Fitting a nanobody to a Fructilactobacillus DNA packaging protein

A tyrosine on one of the target's helices stands out at this site, with framework and CDR3 side chains of the starting nanobody gathered around its ring. The target is a DNA packaging protein from Fructilactobacillus, possibly just one domain of it. All structures and binding effects here come from modelling, and none is an experimental result.

Target sequence: MLLLNTDEDLNSLKDTLRILTDEDDSILRNYLNTAEVSLQTAVGKDFNGFYSNDDVKTLYRTACYALAGTLYTYRVSVTDSAQYPVNSTYDSIVGALRGMYLQAESEAENG

Starting nanobody: QVQLVESGGGLVQPGGSLRLSCAASRSLSDFILVGWYRQAPGKERESVASHVSNEGSDYADSVKGRFTISRDNAKNTVYLQMNSLKPEDTAVYYCTTISIATGRASWGQGTQVTVSS

Numbering runs sequentially along each chain, without an antibody scheme. That tyrosine is target Y74, and the mostly helical site also takes in L71, T34, S38, Y90 and D91. Substitutions are always in the nanobody, and each variant is built on and compared with the best design so far.

The first variant is N54→Y + G103→L. N54 in CDR2 only grazes target T34 and V37, as G103 in CDR3 does target T70 and Y90. Predicted binding is essentially unchanged, so the starting design stays. The tyrosine lies against target T34, V37 and S38, and the leucine against A66, L67, T70 and Y90. However, nanobody I32 loses some contacts and framework Y37 loses its hydrogen bond to the target Y74 backbone, which may cancel the gain.

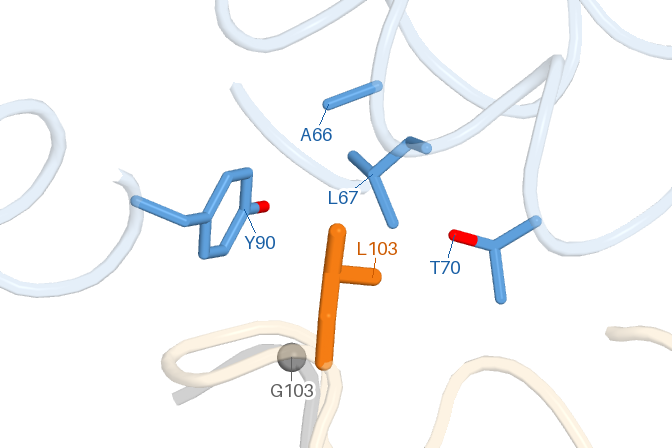
G103→L beside target A66, L67, T70 and Y90, with the old side chain gray, the new one orange and target residues blue. In every panel, a dashed line is a polar contact in that particular model; the text follows the consensus of the predictions, so the two can differ.

Next is A101→R + A105→D, both in CDR3. A101 skims target Y90, D91, V94 and R98, while A105 rests against target Y74. The pair is predicted to improve binding and becomes the best design so far. D105 keeps the Y74 contact and adds a hydrogen bond, plausibly the source of the gain, since a carboxylate is a good partner for a tyrosine hydroxyl. R101 sits near the like charge of target R98, and its share is unclear.

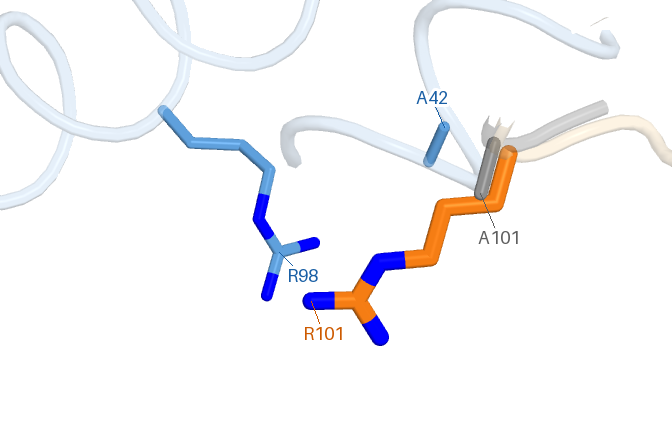
A101→R with target A42 and R98.

I100→R + D105→A replaces a CDR3 isoleucine that touches target S38 and makes a backbone hydrogen bond to target Y90, and gives up the aspartate bonded to Y74. This is predicted to impair binding. R100 keeps the backbone bond, hydrogen-bonds to target S38 and reaches T41, but A105 cannot hydrogen-bond to Y74 as the aspartate did. That loss may be the cost, though the bulky arginine could contribute.

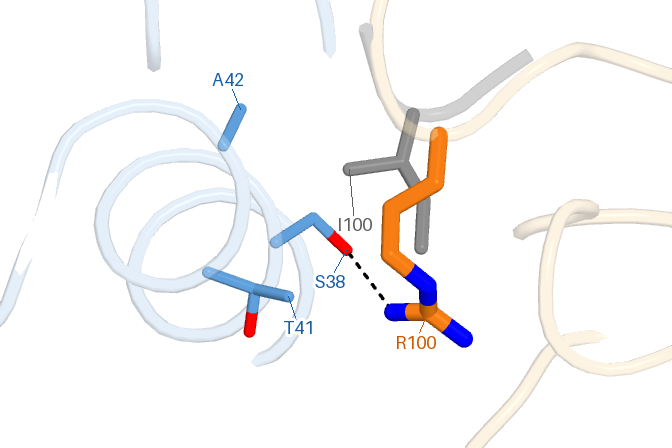
I100→R with target S38, T41 and A42.

In I32→F + V52→L, two hydrophobic residues grow. I32 in CDR1 contacts target T34, S38, L67 and L71, and V52 in CDR2 contacts target Y31 and L71. The model predicts sharply impaired binding. The new residues keep those partners except S38, but nanobody E55 loses its hold on target N30. The extra bulk probably nudges CDR2 away from the helix.

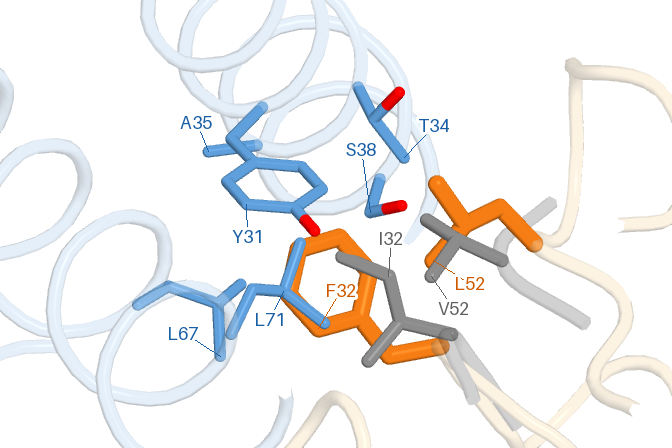
I32→F + V52→L with target Y31, T34, S38, L67 and L71.

I98→T + D105→E alters two CDR3 residues touching target Y74, the isoleucine through nonpolar contact and the aspartate also through a hydrogen bond. Binding is predicted to be severely impaired, and the nanobody cannot be placed reliably. Threonine offers the ring less hydrophobic surface and glutamate moves the carboxylate farther out, so either could upset the fit.

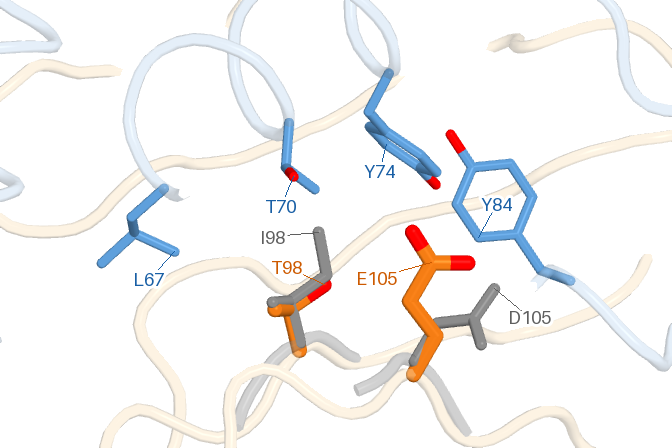
I98→T + D105→E with target L67, T70, Y74 and Y84.

With I32→M + N54→L, the residues replaced are the isoleucine spanning target T34, S38, L67 and L71 and the asparagine at the fringe of T34 and V37. The prediction is impaired binding. L54 meets target V37, while M32 retains only L67 and L71. A flexible methionine may fit less well than a compact, branched side chain.

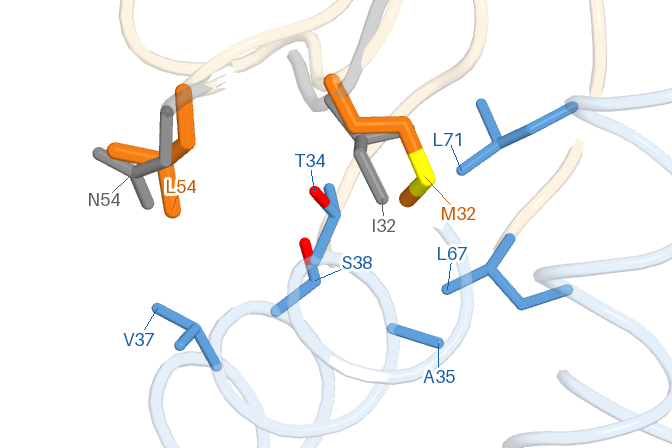
I32→M + N54→L with target T34, V37, S38, L67 and L71.

S53→N + R104→L changes a CDR2 serine whose backbone hydrogen-bonds to target T34 and a CDR3 arginine salt-bridged to target D91. Together they are predicted to impair binding. N53 preserves the backbone bond, L104 contacts target V86 instead, and framework E44 comes near the like-charged target D80. Putting a nonpolar group in place of a polar partner beside D91 is one possible cause.

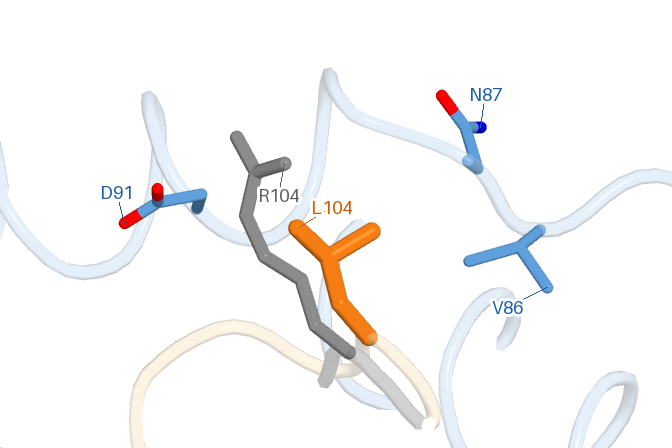
R104→L with target V86, N87 and D91.

V52→R + R101→Y swaps the valine against target Y31 and L71 and the arginine near target R98. A large impairment of binding is predicted, with no dependable pose. A long, charged side chain seems ill suited to the nonpolar spot by L71, though this pair alone cannot assign the blame.

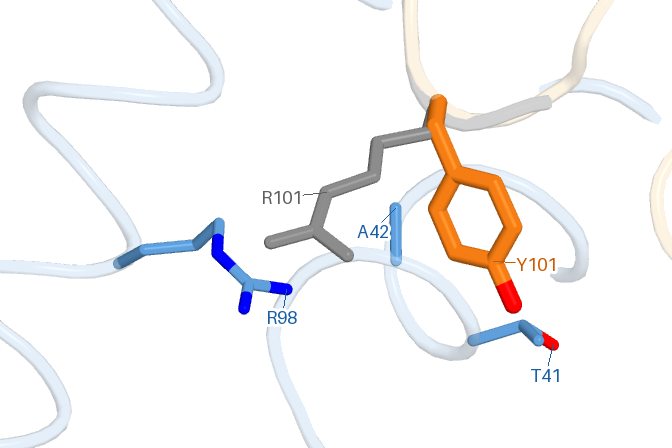
R101→Y, laid onto the earlier design's pose, with target T41, A42 and R98.

L33→P + V52→A involves both neighbors on target L71, with CDR1's L33 also touching Y74 and V52 also touching Y31. This too is predicted to impair binding greatly, and no trustworthy complex emerges. Both substitutions remove hydrophobic reach, and proline may additionally distort the backbone.

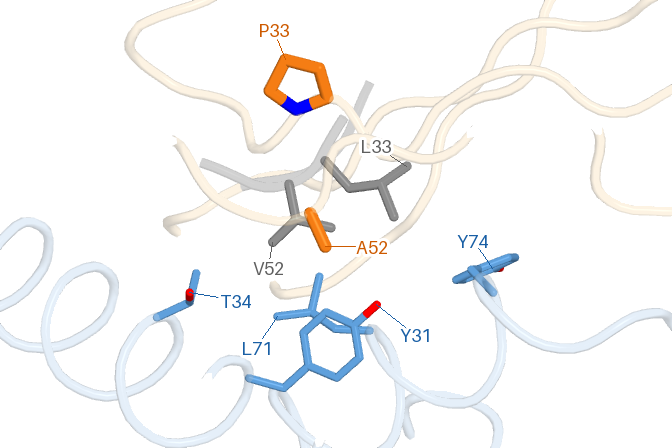
L33→P + V52→A with target Y31, T34, L71 and Y74.

E55→Q + R104→N neutralizes two charges. E55 in CDR2 hydrogen-bonds to target N30 and T34, and R104 pairs with target D91. Predicted binding holds about level, and the pair is not kept. Q55 bonds to T34 and the N30 backbone, while N104 finds a hydrogen bond to target N87. The salt bridge therefore looks replaceable, at least by another polar contact.

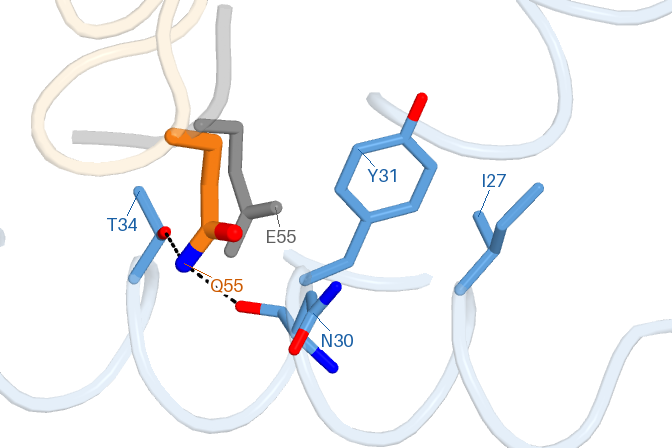
E55→Q with target I27, N30, Y31 and T34.

I100→T + T102→G acts on CDR3, where I100 meets target S38 and Y90 and T102 leans on target D91. The predicted effect is a heavy impairment of binding, without a credible pose. Threonine is less hydrophobic than isoleucine, and glycine removes a side chain while adding flexibility, so the loop may no longer settle.

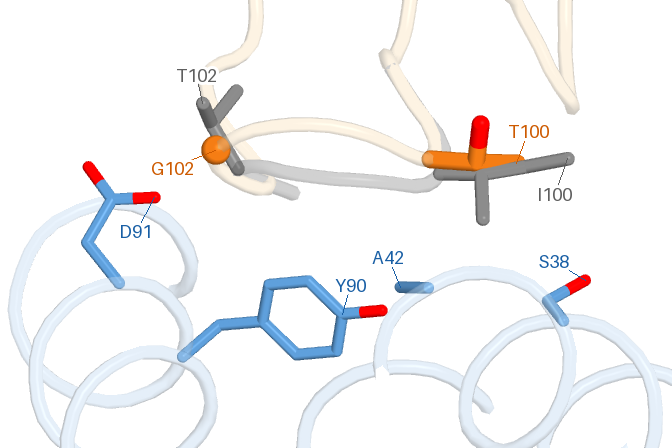
I100→T + T102→G with target S38, A42, Y90 and D91.

I100→V + R101→Y shortens that same isoleucine by target S38 and again replaces the arginine near target R98. No real change in binding is predicted, so the best design so far stands. V100 keeps the Y90 backbone bond and touches target S38 and T41, while Y101 lies on target A42. Since tyrosine is tolerated here, V52→R becomes the likelier culprit in the earlier pairing.

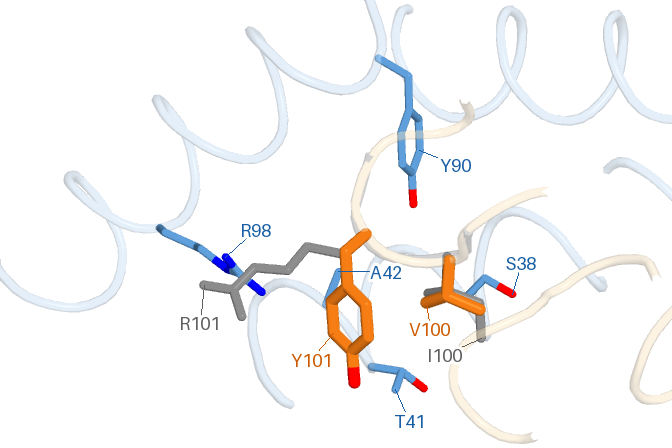
I100→V + R101→Y with target S38, T41, A42, Y90 and R98.

In L33→Y + G103→T, the leucine starts against target L71 and Y74, and the glycine is in faint contact with target L67, N87 and Y90. The variant is predicted to impair binding. Y33 keeps the same partners and T103 rests on L67 and Y90, but framework Y37 loses its bond to the target Y74 backbone. The added bulk may shift the nanobody.

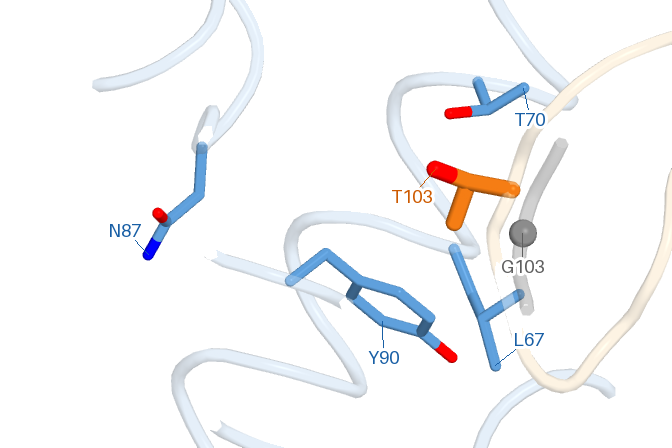
G103→T with target L67, T70, N87 and Y90.

L33→F + V52→Y puts aromatic rings in place of the leucine on target L71 and Y74 and the valine on target Y31 and L71. Impaired binding is again the prediction. The old contacts persist, and hydrogen bonds appear from nanobody Y52, S53 and N54 to target Y31, S38 and T34, respectively. Yet nanobody E55 lets go of target N30, as it did in the V52→L variant, suggesting that a larger residue 52 displaces CDR2.

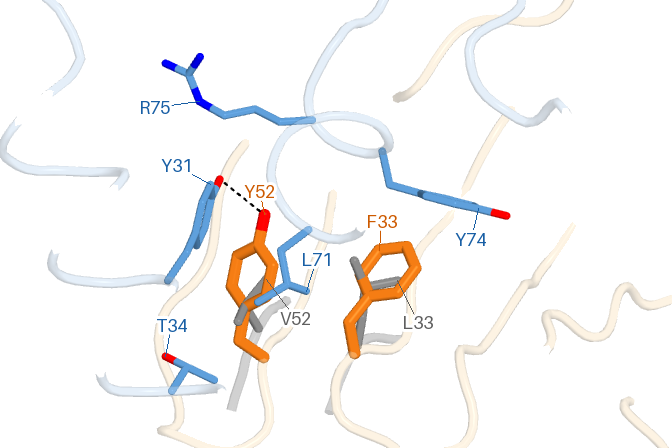
L33→F + V52→Y with target Y31, T34, L71, Y74 and R75.

I32→V + D58→E trims the isoleucine touching target T34, S38, L67 and L71, and lengthens a CDR2 aspartate salt-bridged to target R75. This combination is predicted to improve binding and is carried forward as the best design so far. V32 retains only L71, E58 hardly reaches target I27 and R75, and nanobody L33 leaves Y74, while I100 gains target T41. The smaller valine may let the loops seat better, but the contacts do not really explain the gain.

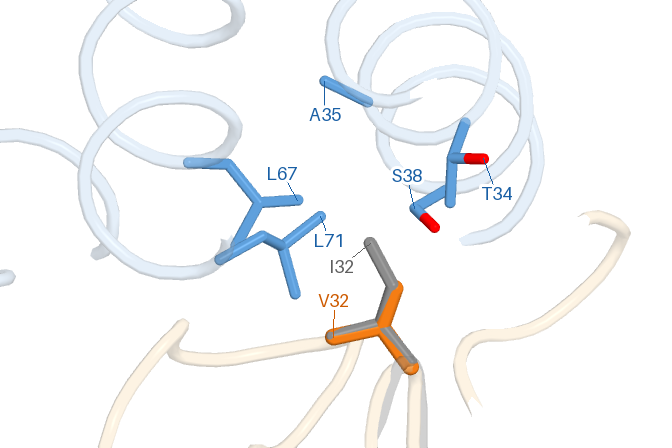
I32→V with target T34, A35, S38, L67 and L71.

V32→N + G103→I changes the valine on target L71 and the glycine lightly brushing target L67, T70, N87 and Y90. Binding is predicted to be badly impaired, with no convincing placement. Asparagine brings a polar group to a leucine surface. Isoleucine might also strain CDR3, although the earlier leucine at 103 argues against size alone being the problem.

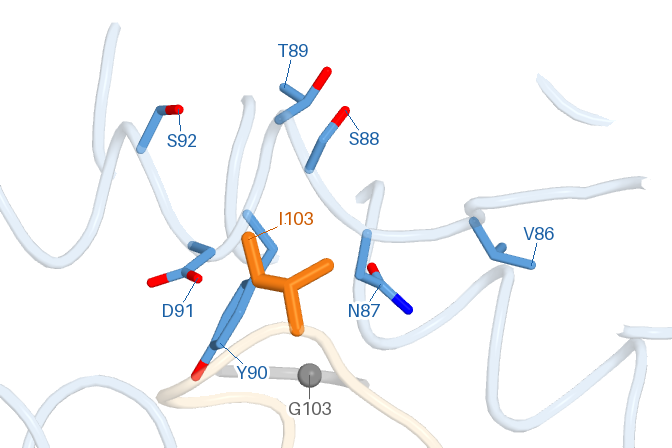
G103→I, laid onto the earlier design's pose, with target V86, N87, Y90 and D91.

S53→R + I98→P replaces the serine backbone-bonded to target T34 and the isoleucine against target Y74. The model predicts a steep impairment of binding and settles on no reliable pose. Proline could bend the base of CDR3 and weaken the ring contact, while arginine may crowd CDR2.

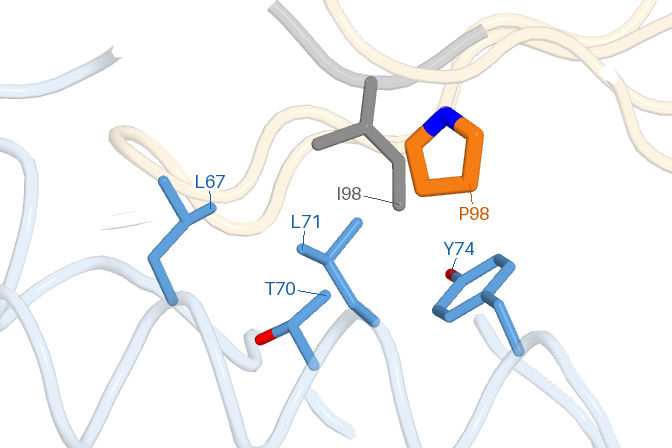
I98→P, laid onto the earlier design's pose, with target L67, T70, L71 and Y74.

E58→Y + I100→H exchanges the glutamate just within reach of target I27 and R75 and the isoleucine at target S38, T41 and Y90. It is predicted to impair binding drastically, leaving the pose uncertain. Histidine's polar ring may suit this spot poorly, consistent with the arginine and threonine variants, but a role for Y58 cannot be excluded.

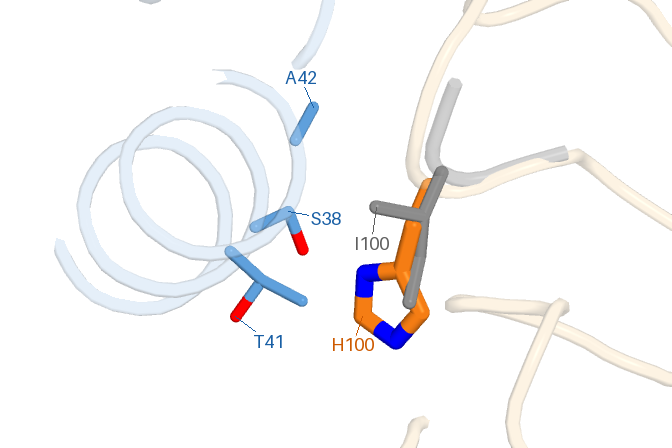
I100→H, laid onto the earlier design's pose, with target S38, T41 and A42.

The best design overall carries I32→V + D58→E + A101→R + A105→D and is predicted to bind far better than the start. In its confidently modelled interface, R101 joins R104 in salt-bridging target D91 and also lies against target V94 and R98, despite the latter's like charge.

Final nanobody: QVQLVESGGGLVQPGGSLRLSCAASRSLSDFVLVGWYRQAPGKERESVASHVSNEGSEYADSVKGRFTISRDNAKNTVYLQMNSLKPEDTAVYYCTTISIRTGRDSWGQGTQVTVSS

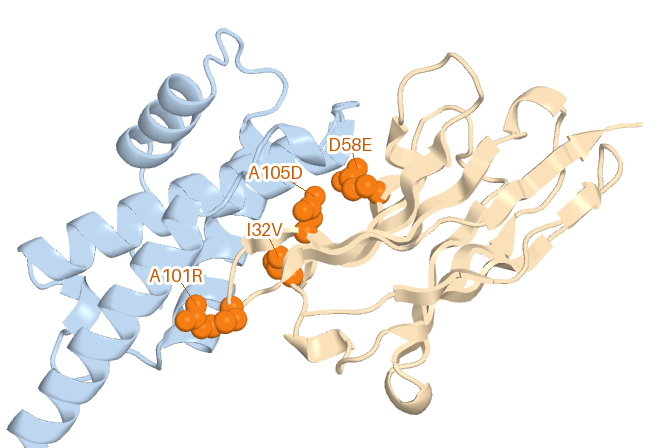
The whole final complex, with the target pale blue, the nanobody pale orange and side chains that differ from the start as orange spheres.

Every substitution came paired, so preferences at single positions remain inferences. The predictions favor surrounding target Y74 with nanobody Y37, a hydrophobic I98 and a short hydrogen-bonding D105. Target L71 and Y31 call for modest aliphatic side chains, namely valine at 32, leucine at 33 and valine at 52. Isoleucine or valine at 100 suits target S38 and T41, with its backbone bonded to Y90. Around the edge, the predictions favor glutamate or glutamine at 55 for target N30 and T34, keeping S53 and T102, and a polar residue at 104 near target D91 and N87. They disfavor aromatic bulk at 32, 33 and 52, polar or charged replacements at 32, 52, 98 and 100, and proline at 33 or 98. Extra contacts that cost the hydrogen bonds of nanobody Y37 or E55 bring no predicted benefit.